# Minibinder variants against a SnoaL-like protein

The target was a SnoaL-like domain-containing protein from Pseudonocardiaceae.

Target sequence: MGASGDVVRQAYDVFGRGEIDQFIKLLDDSVEWNIPAELPYGGIYRSPEAVVEMMSTISNYYLTRNLEITSFDELDDLVVVRGRHFGKVTDGRDYDAGFAAFFTVHAGRIATMREYVDPGKVILVLDSLKTENAGR

Starting binder sequence: SLENVDFEELMAEIEEAREKLAMIVATARELAEINGDVAVRENPDGSYTLTFGDLVVRFSLREYAERALARRAAQ

Here is the predicted structure of the unmutated complex.
């Protein structure tokens, strides 16, 4: 695994441990972080500070959120991660959503991330989150 | 120099890159079936252009192999 893959793997590791101050150091100052618009925290986040702010809200939607990486492929500056997030949403229902995430790495920092999620599994998560958001 | 290149290791590296490229292209093709902002183009020179929204990436296995050889020859 090359240098770009190491950066991306470290990003998953430090985020999974909640080390947000270490995570932000792995992001380019002009990072573009794209989360599917179908998710309540979806959108395009264009600074490390915006990405971290978005990430601080993710736990609002889940009782548990686990990650399994199923493939990790690096070519030059492109890193492609496939996996699934699974656990329980805030209303207690189980979820299991596959994803693919595409990273570019420049000068040892993540320049872009764009995520795609399994549409069938996203619908289930959205229904749960719509109920939560309607009560707000 | 080229005399010091372990060509068996070089070929193994190139084969690994080919396998990674195939996985990435397959993933992008799956996504392109349901995501209008994803595209895969195989160019006439054998390289690939992959599009993910505003992100455009070009990869050539031949160019990769040339770089890998040059890197090993410089060791």
């Amino acid at each position: 695994m090359g240098a770009s893959g190491d950066v991306v793997r470290q990003a998953y590791d430090v985020f999974g441990r909640g080390e947000i101050d270490q995570f932000i150091k792995l992001l380019d100052d002009s990072v573009e972080w794209n989360i599917p618009a179908e998710l309540p925290y979806g959108g395009i986040y264009r600074s490390p500070e915006a990405v971290v702010e978005m990430m601080s809200t993710i736990s609002n939607y889940y009782l548990t959120r686990n990650l399994e990486i199923t493939s990790f492929d690096e070519l030059d500056d492109l890193v492609v991660v496939r996996g699934r997030h699974f656990g329980k949403v805030t209303d207690g229902r189980d979820y299991d959503a596959g994803f693919a995430a595409f990273f570019t790495v420049h000068a040892g920092r993540i320049a872009t991330m764009r995520e795609y999620v399994d549409p069938g599994k996203v619908i289930l998560v959205l229904d749960s989150l719509k109920t939560e958001n309607a009560g707000r | 120099s080229l005399e010091n290149v372990d060509f068996e290791e070089l070929m193994a590296e190139i084969e690994e890159a080919r396998e990674k490229l195939a996985m990435i292209v397959a993933t992008a093709r799956e996504l392109a079936e349901i995501n209008g902002d994803v595209a895969v183009r195989e160019n006439p020179d054998g390289s690939y252009t992959l599009t993910f929204g505003d992100l455009v990436v070009r990869f050539s296995l031949r160019e990769y192999a040339e770089r890998a050889l040059a890197r090993r020859a410089a060791q």

All structures and binding effects described here were computed, and none was measured in an experiment.

## The binder's strands and helices

Following V38→W, F52→I and F59→Y, one in each binder strand, the target was predicted to be bound far worse than by the starting design. W38 lay against target F102 and R114, whereas valine had touched Y116. I52 stayed on target F102, and Y59 added a hydrogen bond to target D77. Nearby, binder D37 lost its salt bridge to target R114 and its hydrogen bond to Y116. The bulky tryptophan may have disturbed these links, but this variant could not separate the three mutations. The start remained the reference, meaning the best design so far and the basis of the next variant.

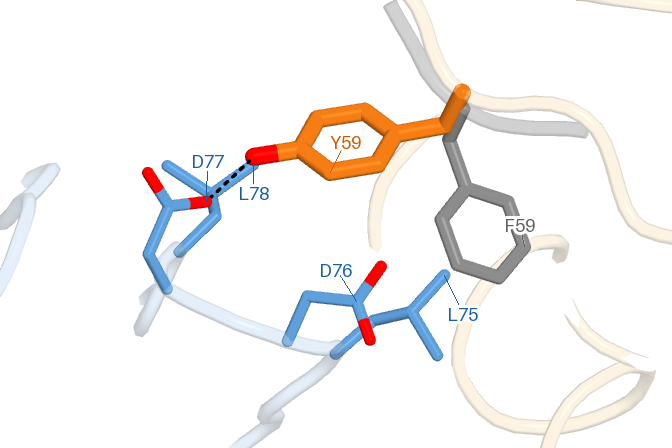
F59→Y beside target L75, D76, D77 and L78, with the old side chain in gray, the new one in orange and target residues in blue. Each close-up shows one of several predicted models, with close polar atoms joined by dashes; the description keeps to bonds found in a majority of the models.

With I24→F in the first helix, recognition of the target was predicted to deteriorate sharply. Both side chains met target D73, L75, L78 and V80, but the neighbours shifted: binder L21 lost its contact with L75, while binder Y64 gained one. The rigid ring probably fitted this largely hydrophobic patch less well than isoleucine.

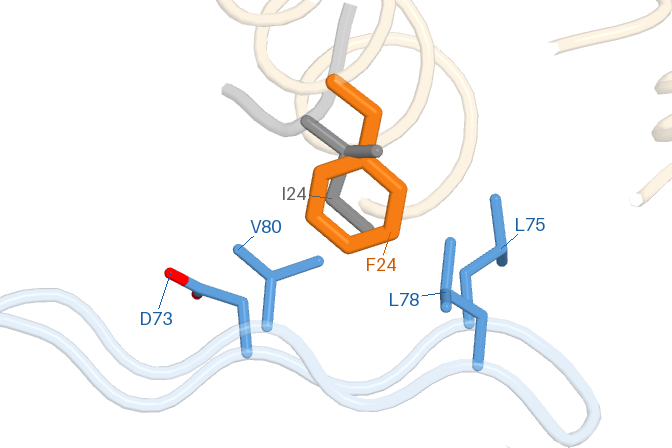
I24→F among target D73, L75, L78 and V80.

The variant combining V57→D, F59→A and R67→V was predicted to lose much of its affinity. It could not be placed reliably on the target, so its contacts were unknown. In the reference, V57 had grazed target L78, F59 had rested on target L75 and D76, and R67 had formed a salt bridge with D76. Removing a ring and a charge pair while putting an acid near a leucine plausibly added up.

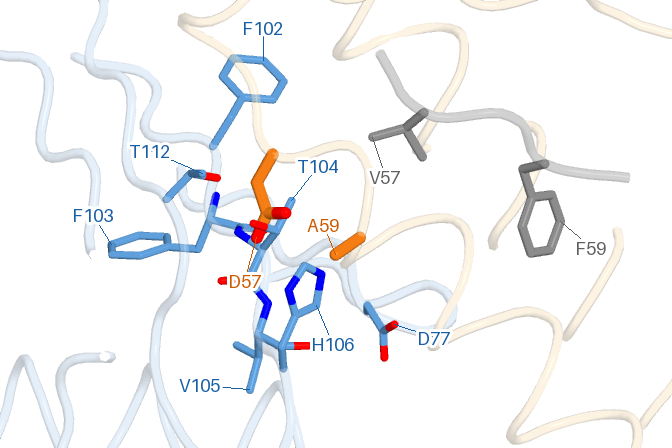
F59→A and V57→D laid onto the reference's pose, with target residues including D77, F102 and T104.

## The first helix and the interface margins

Following M23→R, the target was predicted to be bound better than by the reference. Methionine had only brushed target D73, whereas arginine formed a salt bridge with it. A long, positive side chain appeared well suited to reaching this carboxylate. The mutation was carried forward in the new reference.

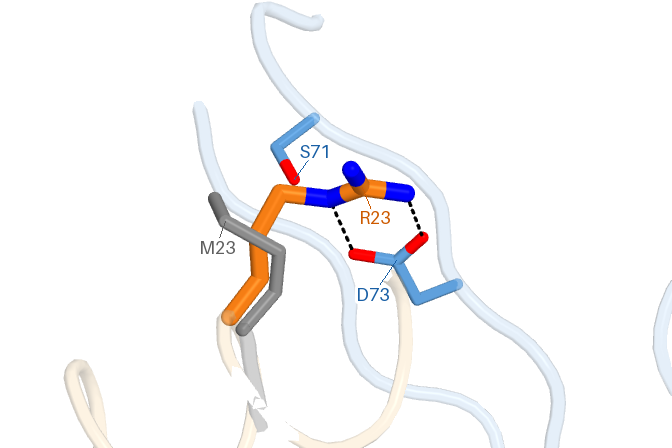
M23→R near target S71 and D73.

When T27→D was made, modelled recognition deteriorated. Threonine had hydrogen-bonded to target R82. Aspartate made a salt bridge there instead, but binder E30 lost its own bridge to that arginine. The two acids seemed to compete for one partner, so the new charge pair merely replaced an existing one.

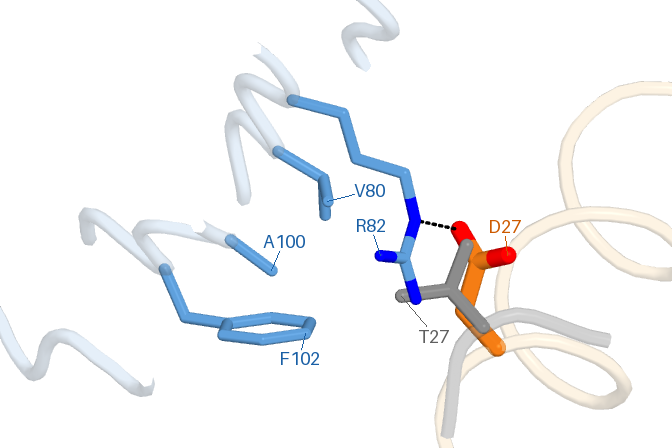
T27→D with target V80, R82, A100 and F102.

The R23→G, T27→N and F52→Y variant suffered a large loss of predicted affinity, and no dependable bound structure emerged. Glycine removed the side chain that had paired with target D73 and may also have loosened the helix. The other mutations altered residues that had touched target R82, F102 and Y116, and their individual effects remained unresolved.

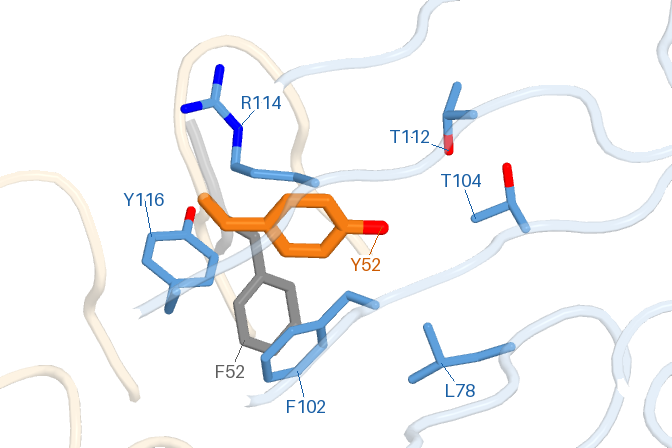
F52→Y with target residues including F102, R114 and Y116.

Following A39→S in the first strand, the target was expected to be bound about as well as by the reference. Neither residue made a lasting contact with the target, which probably explained the tolerance. Binder I24 picked up a contact with target L78, to no evident benefit, and alanine was retained.

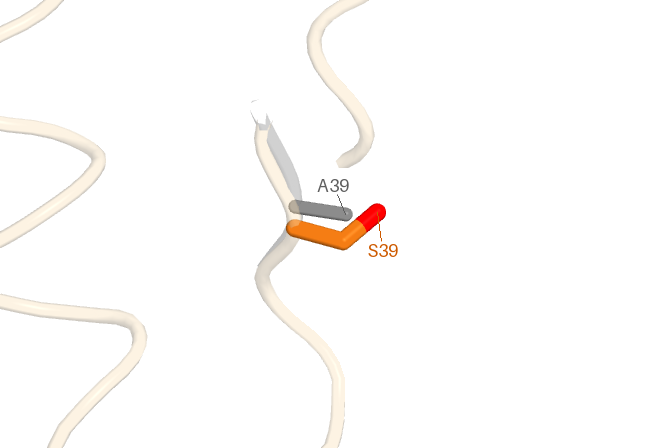
A39→S, with no target residue near enough to be drawn.

With K20→N, predicted recognition continued essentially unaltered. Lysine had lain against target D73 and L75. Asparagine kept the L75 contact and hydrogen-bonded to the backbone of target E74, while binder R23 settled against D73. A positive charge at position 20 thus seemed dispensable with R23 present. The reference kept lysine.

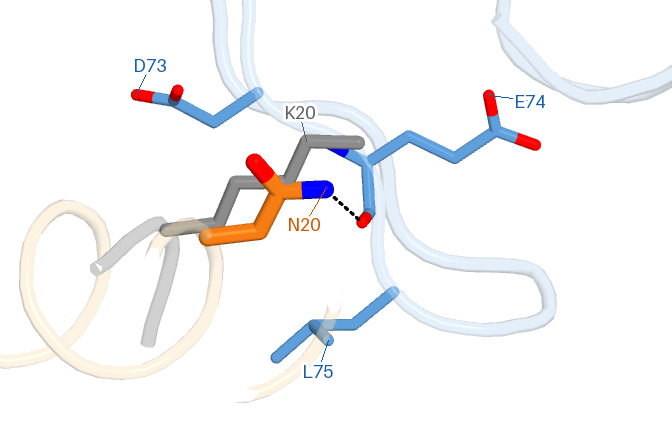
K20→N beside target D73, E74 and L75.

The T27→Q variant lost a great deal of computed affinity. Glutamine still touched target R82, but its hydrogen bond went to target D73 instead. Binder K20 came away from D73, and binder I24 from target L75. The longer side chain apparently reached a different partner at the expense of packing along the helix.

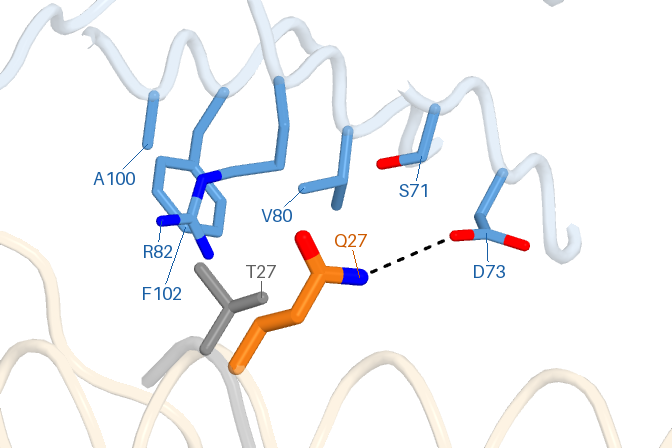
T27→Q with target residues including D73, V80 and R82.

## The patches around target L75 and Y116

Following F59→Y alone, in the third strand, the target was predicted to be bound far worse than by the reference. Tyrosine preserved the contacts with target L75 and D76, added L78 and hydrogen-bonded to D77, so the contacts did not explain the loss. One possibility was that the hydroxyl was costly to accommodate or to strip of water. This mutation may also have contributed to the first variant's result.

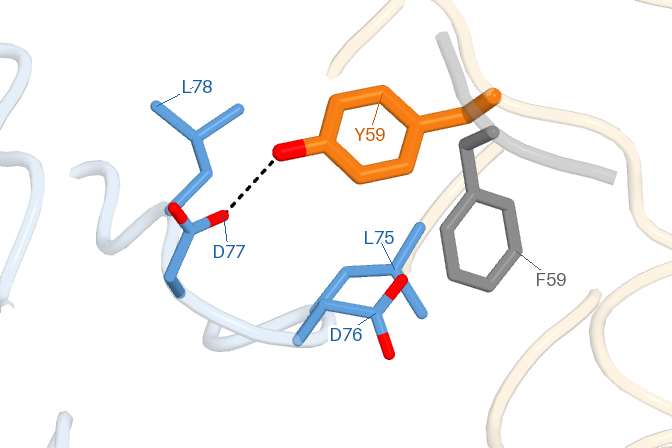
F59→Y against target L75, D76, D77 and L78.

When I24→L was made, modelled recognition deteriorated steeply. Isoleucine had touched target D73, L75 and V80, but leucine reached only L78, and binder K20 also lost contact with D73. Because these side chains are isomers that branch at different carbons, the result suggested that position 24 needed a particular shape as well as hydrophobicity.

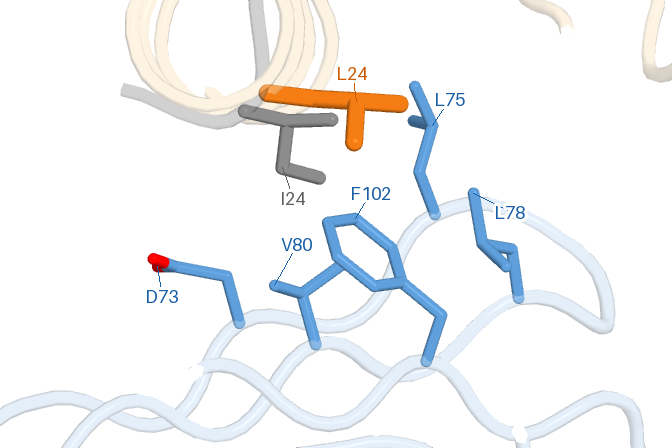
I24→L among target D73, L75, L78, V80 and F102.

The V38→T variant was predicted to lose affinity. Valine had packed against target Y116. Threonine hydrogen-bonded to it instead, and binder D37 no longer packed against that tyrosine. With size nearly unchanged, swapping a methyl for a hydroxyl pointed to a preference for nonpolar contact here.

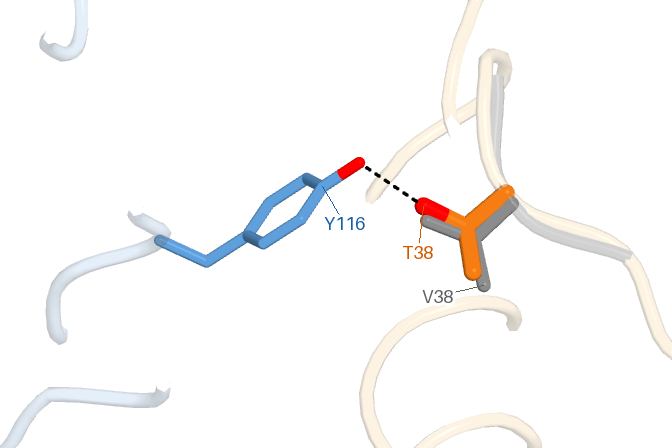
V38→T next to target Y116.

Following K20→R, F59→L and R67→K together, the target was predicted to be bound better than by the reference. R20 stayed on target D73, left L75 and hydrogen-bonded to the E74 backbone. L59 kept target L75 but gave up D76, while K67 preserved the salt bridge to D76. Binder Y64 gained a contact with L75 as binder I24 lost one, and binder R23 packed against D73. This region may have fitted better as a whole, though no single mutation could be credited. All three were carried forward.

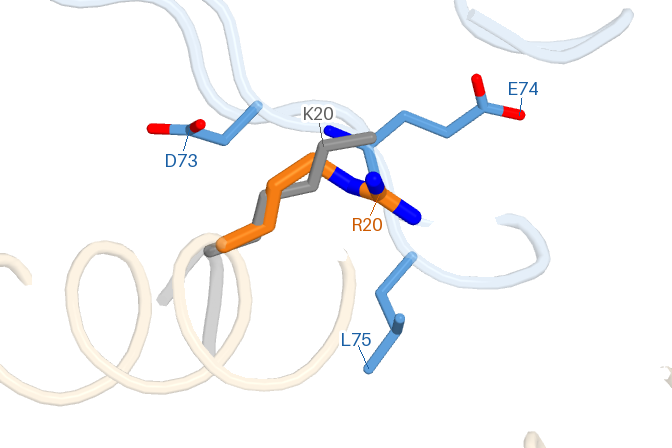
K20→R beside target D73, E74 and L75.

## The second strand and nearby loops

With F52→I, predicted recognition improved. Like phenylalanine, isoleucine lay against target F102 and Y116. Its backbone no longer hydrogen-bonded to target R114, but binder G53 gained a backbone hydrogen bond to Y116, and binder V57 left target L78. The smaller side chain may have let the adjoining loop settle more favorably. I52 joined the reference, a reminder that a useful mutation can be hidden in a poor combination such as the first variant.

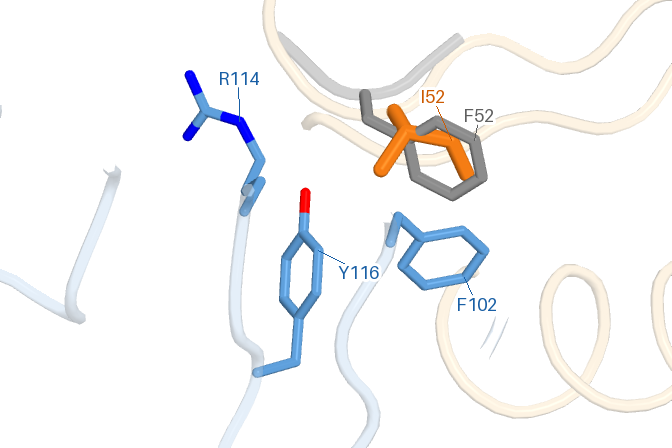
F52→I with target F102, R114 and Y116.

The D54→E variant kept roughly the predicted affinity of the reference. Either acid in this loop only skimmed target R114, and the extra methylene produced no salt bridge. Aspartate stayed in place.

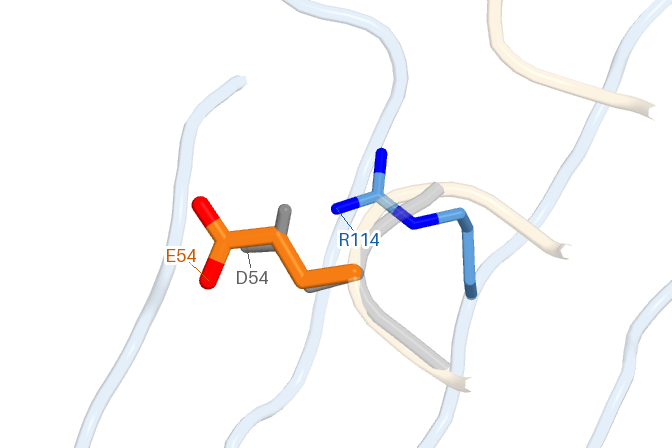
D54→E near target R114.

Following N35→F, P44→G and I52→L, the target was expected to be bound about as well as by the reference. F35 kept the contact with target Y116 and added P119, while position 44 had no stable partner before or after. L52 stayed on target F102 and Y116 and restored the backbone hydrogen bond to R114, as binder G53 lost its bond to Y116. The mutations may have been neutral or may have offset one another, and none was kept.

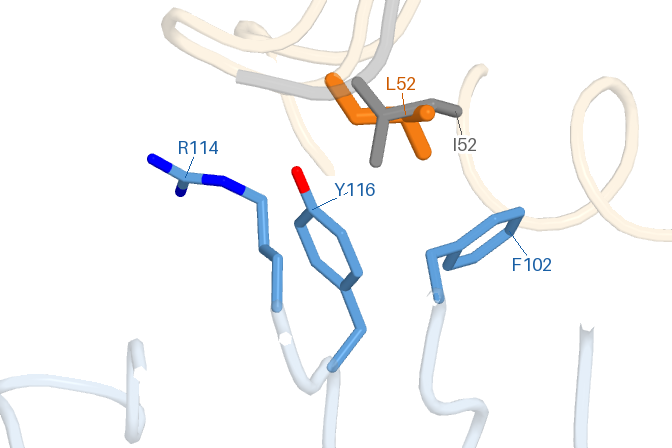
I52→L with target F102, R114 and Y116.

When L21→F, V38→S and I52→R were made, predicted recognition deteriorated greatly. F21 still touched target L75, but S38 lost valine's contact with target Y116. R52 also left Y116, hydrogen-bonding to target T112 and the F102 backbone and lying against the like-charged R114. Binder D37 lost its hold on Y116, and binder I34 on target P119. The new polar contacts probably could not make up for uncovering Y116, although each mutation's share was unknown.

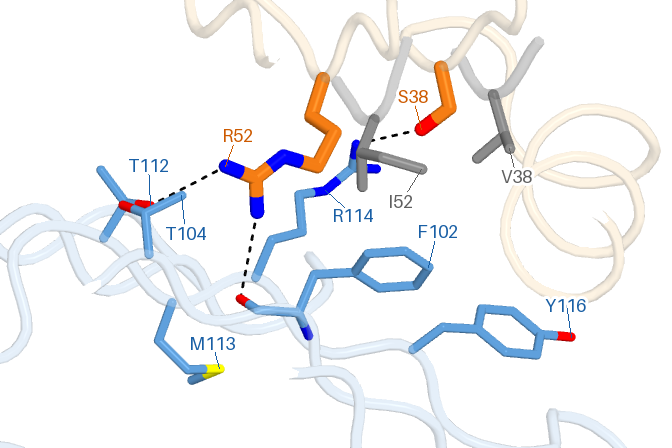
I52→R and V38→S with target residues including F102, T112, R114 and Y116.

## The whole interface

The best design carried K20→R, M23→R, F52→I, F59→L and R67→K. It was predicted to bind far better than the start, with a confidently modelled interface.

Final binder sequence: SLENVDFEELMAEIEEARERLARIVATARELAEINGDVAVRENPDGSYTLTIGDLVVRLSLREYAEKALARRAAQ

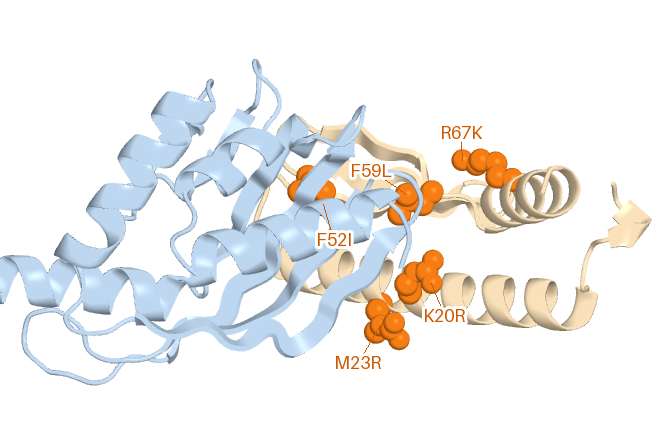
The final complex, with the target in pale blue, the binder in pale orange and side chains that differ from the start as orange spheres.

The predictions favored positive side chains opposite the target's acids: arginine at binder position 23 for D73, and a basic residue at 67 for D76. Position 20 was more permissive. Target R82 was best served by a short threonine at binder position 27 alongside E30, and target R114 paired with binder D37.

For the hydrophobic patches, the predictions favored aliphatic side chains of well-matched shape. Binder I24 and L59, supported by L21 and Y64, covered target L75, L78 and V80. Binder L31, V38 and I52 covered target F102 and Y116. Positions 39 and 54 tolerated the conservative changes tried.

The predictions argued against phenylalanine or leucine at binder position 24, aspartate or glutamine at 27, threonine at 38 and tyrosine at 59. Charges at 52 or 57 were also suspect, though they were tried only in combinations. An added hydrogen bond or salt bridge was no guarantee of better predicted binding, especially when it displaced a neighbour's contact.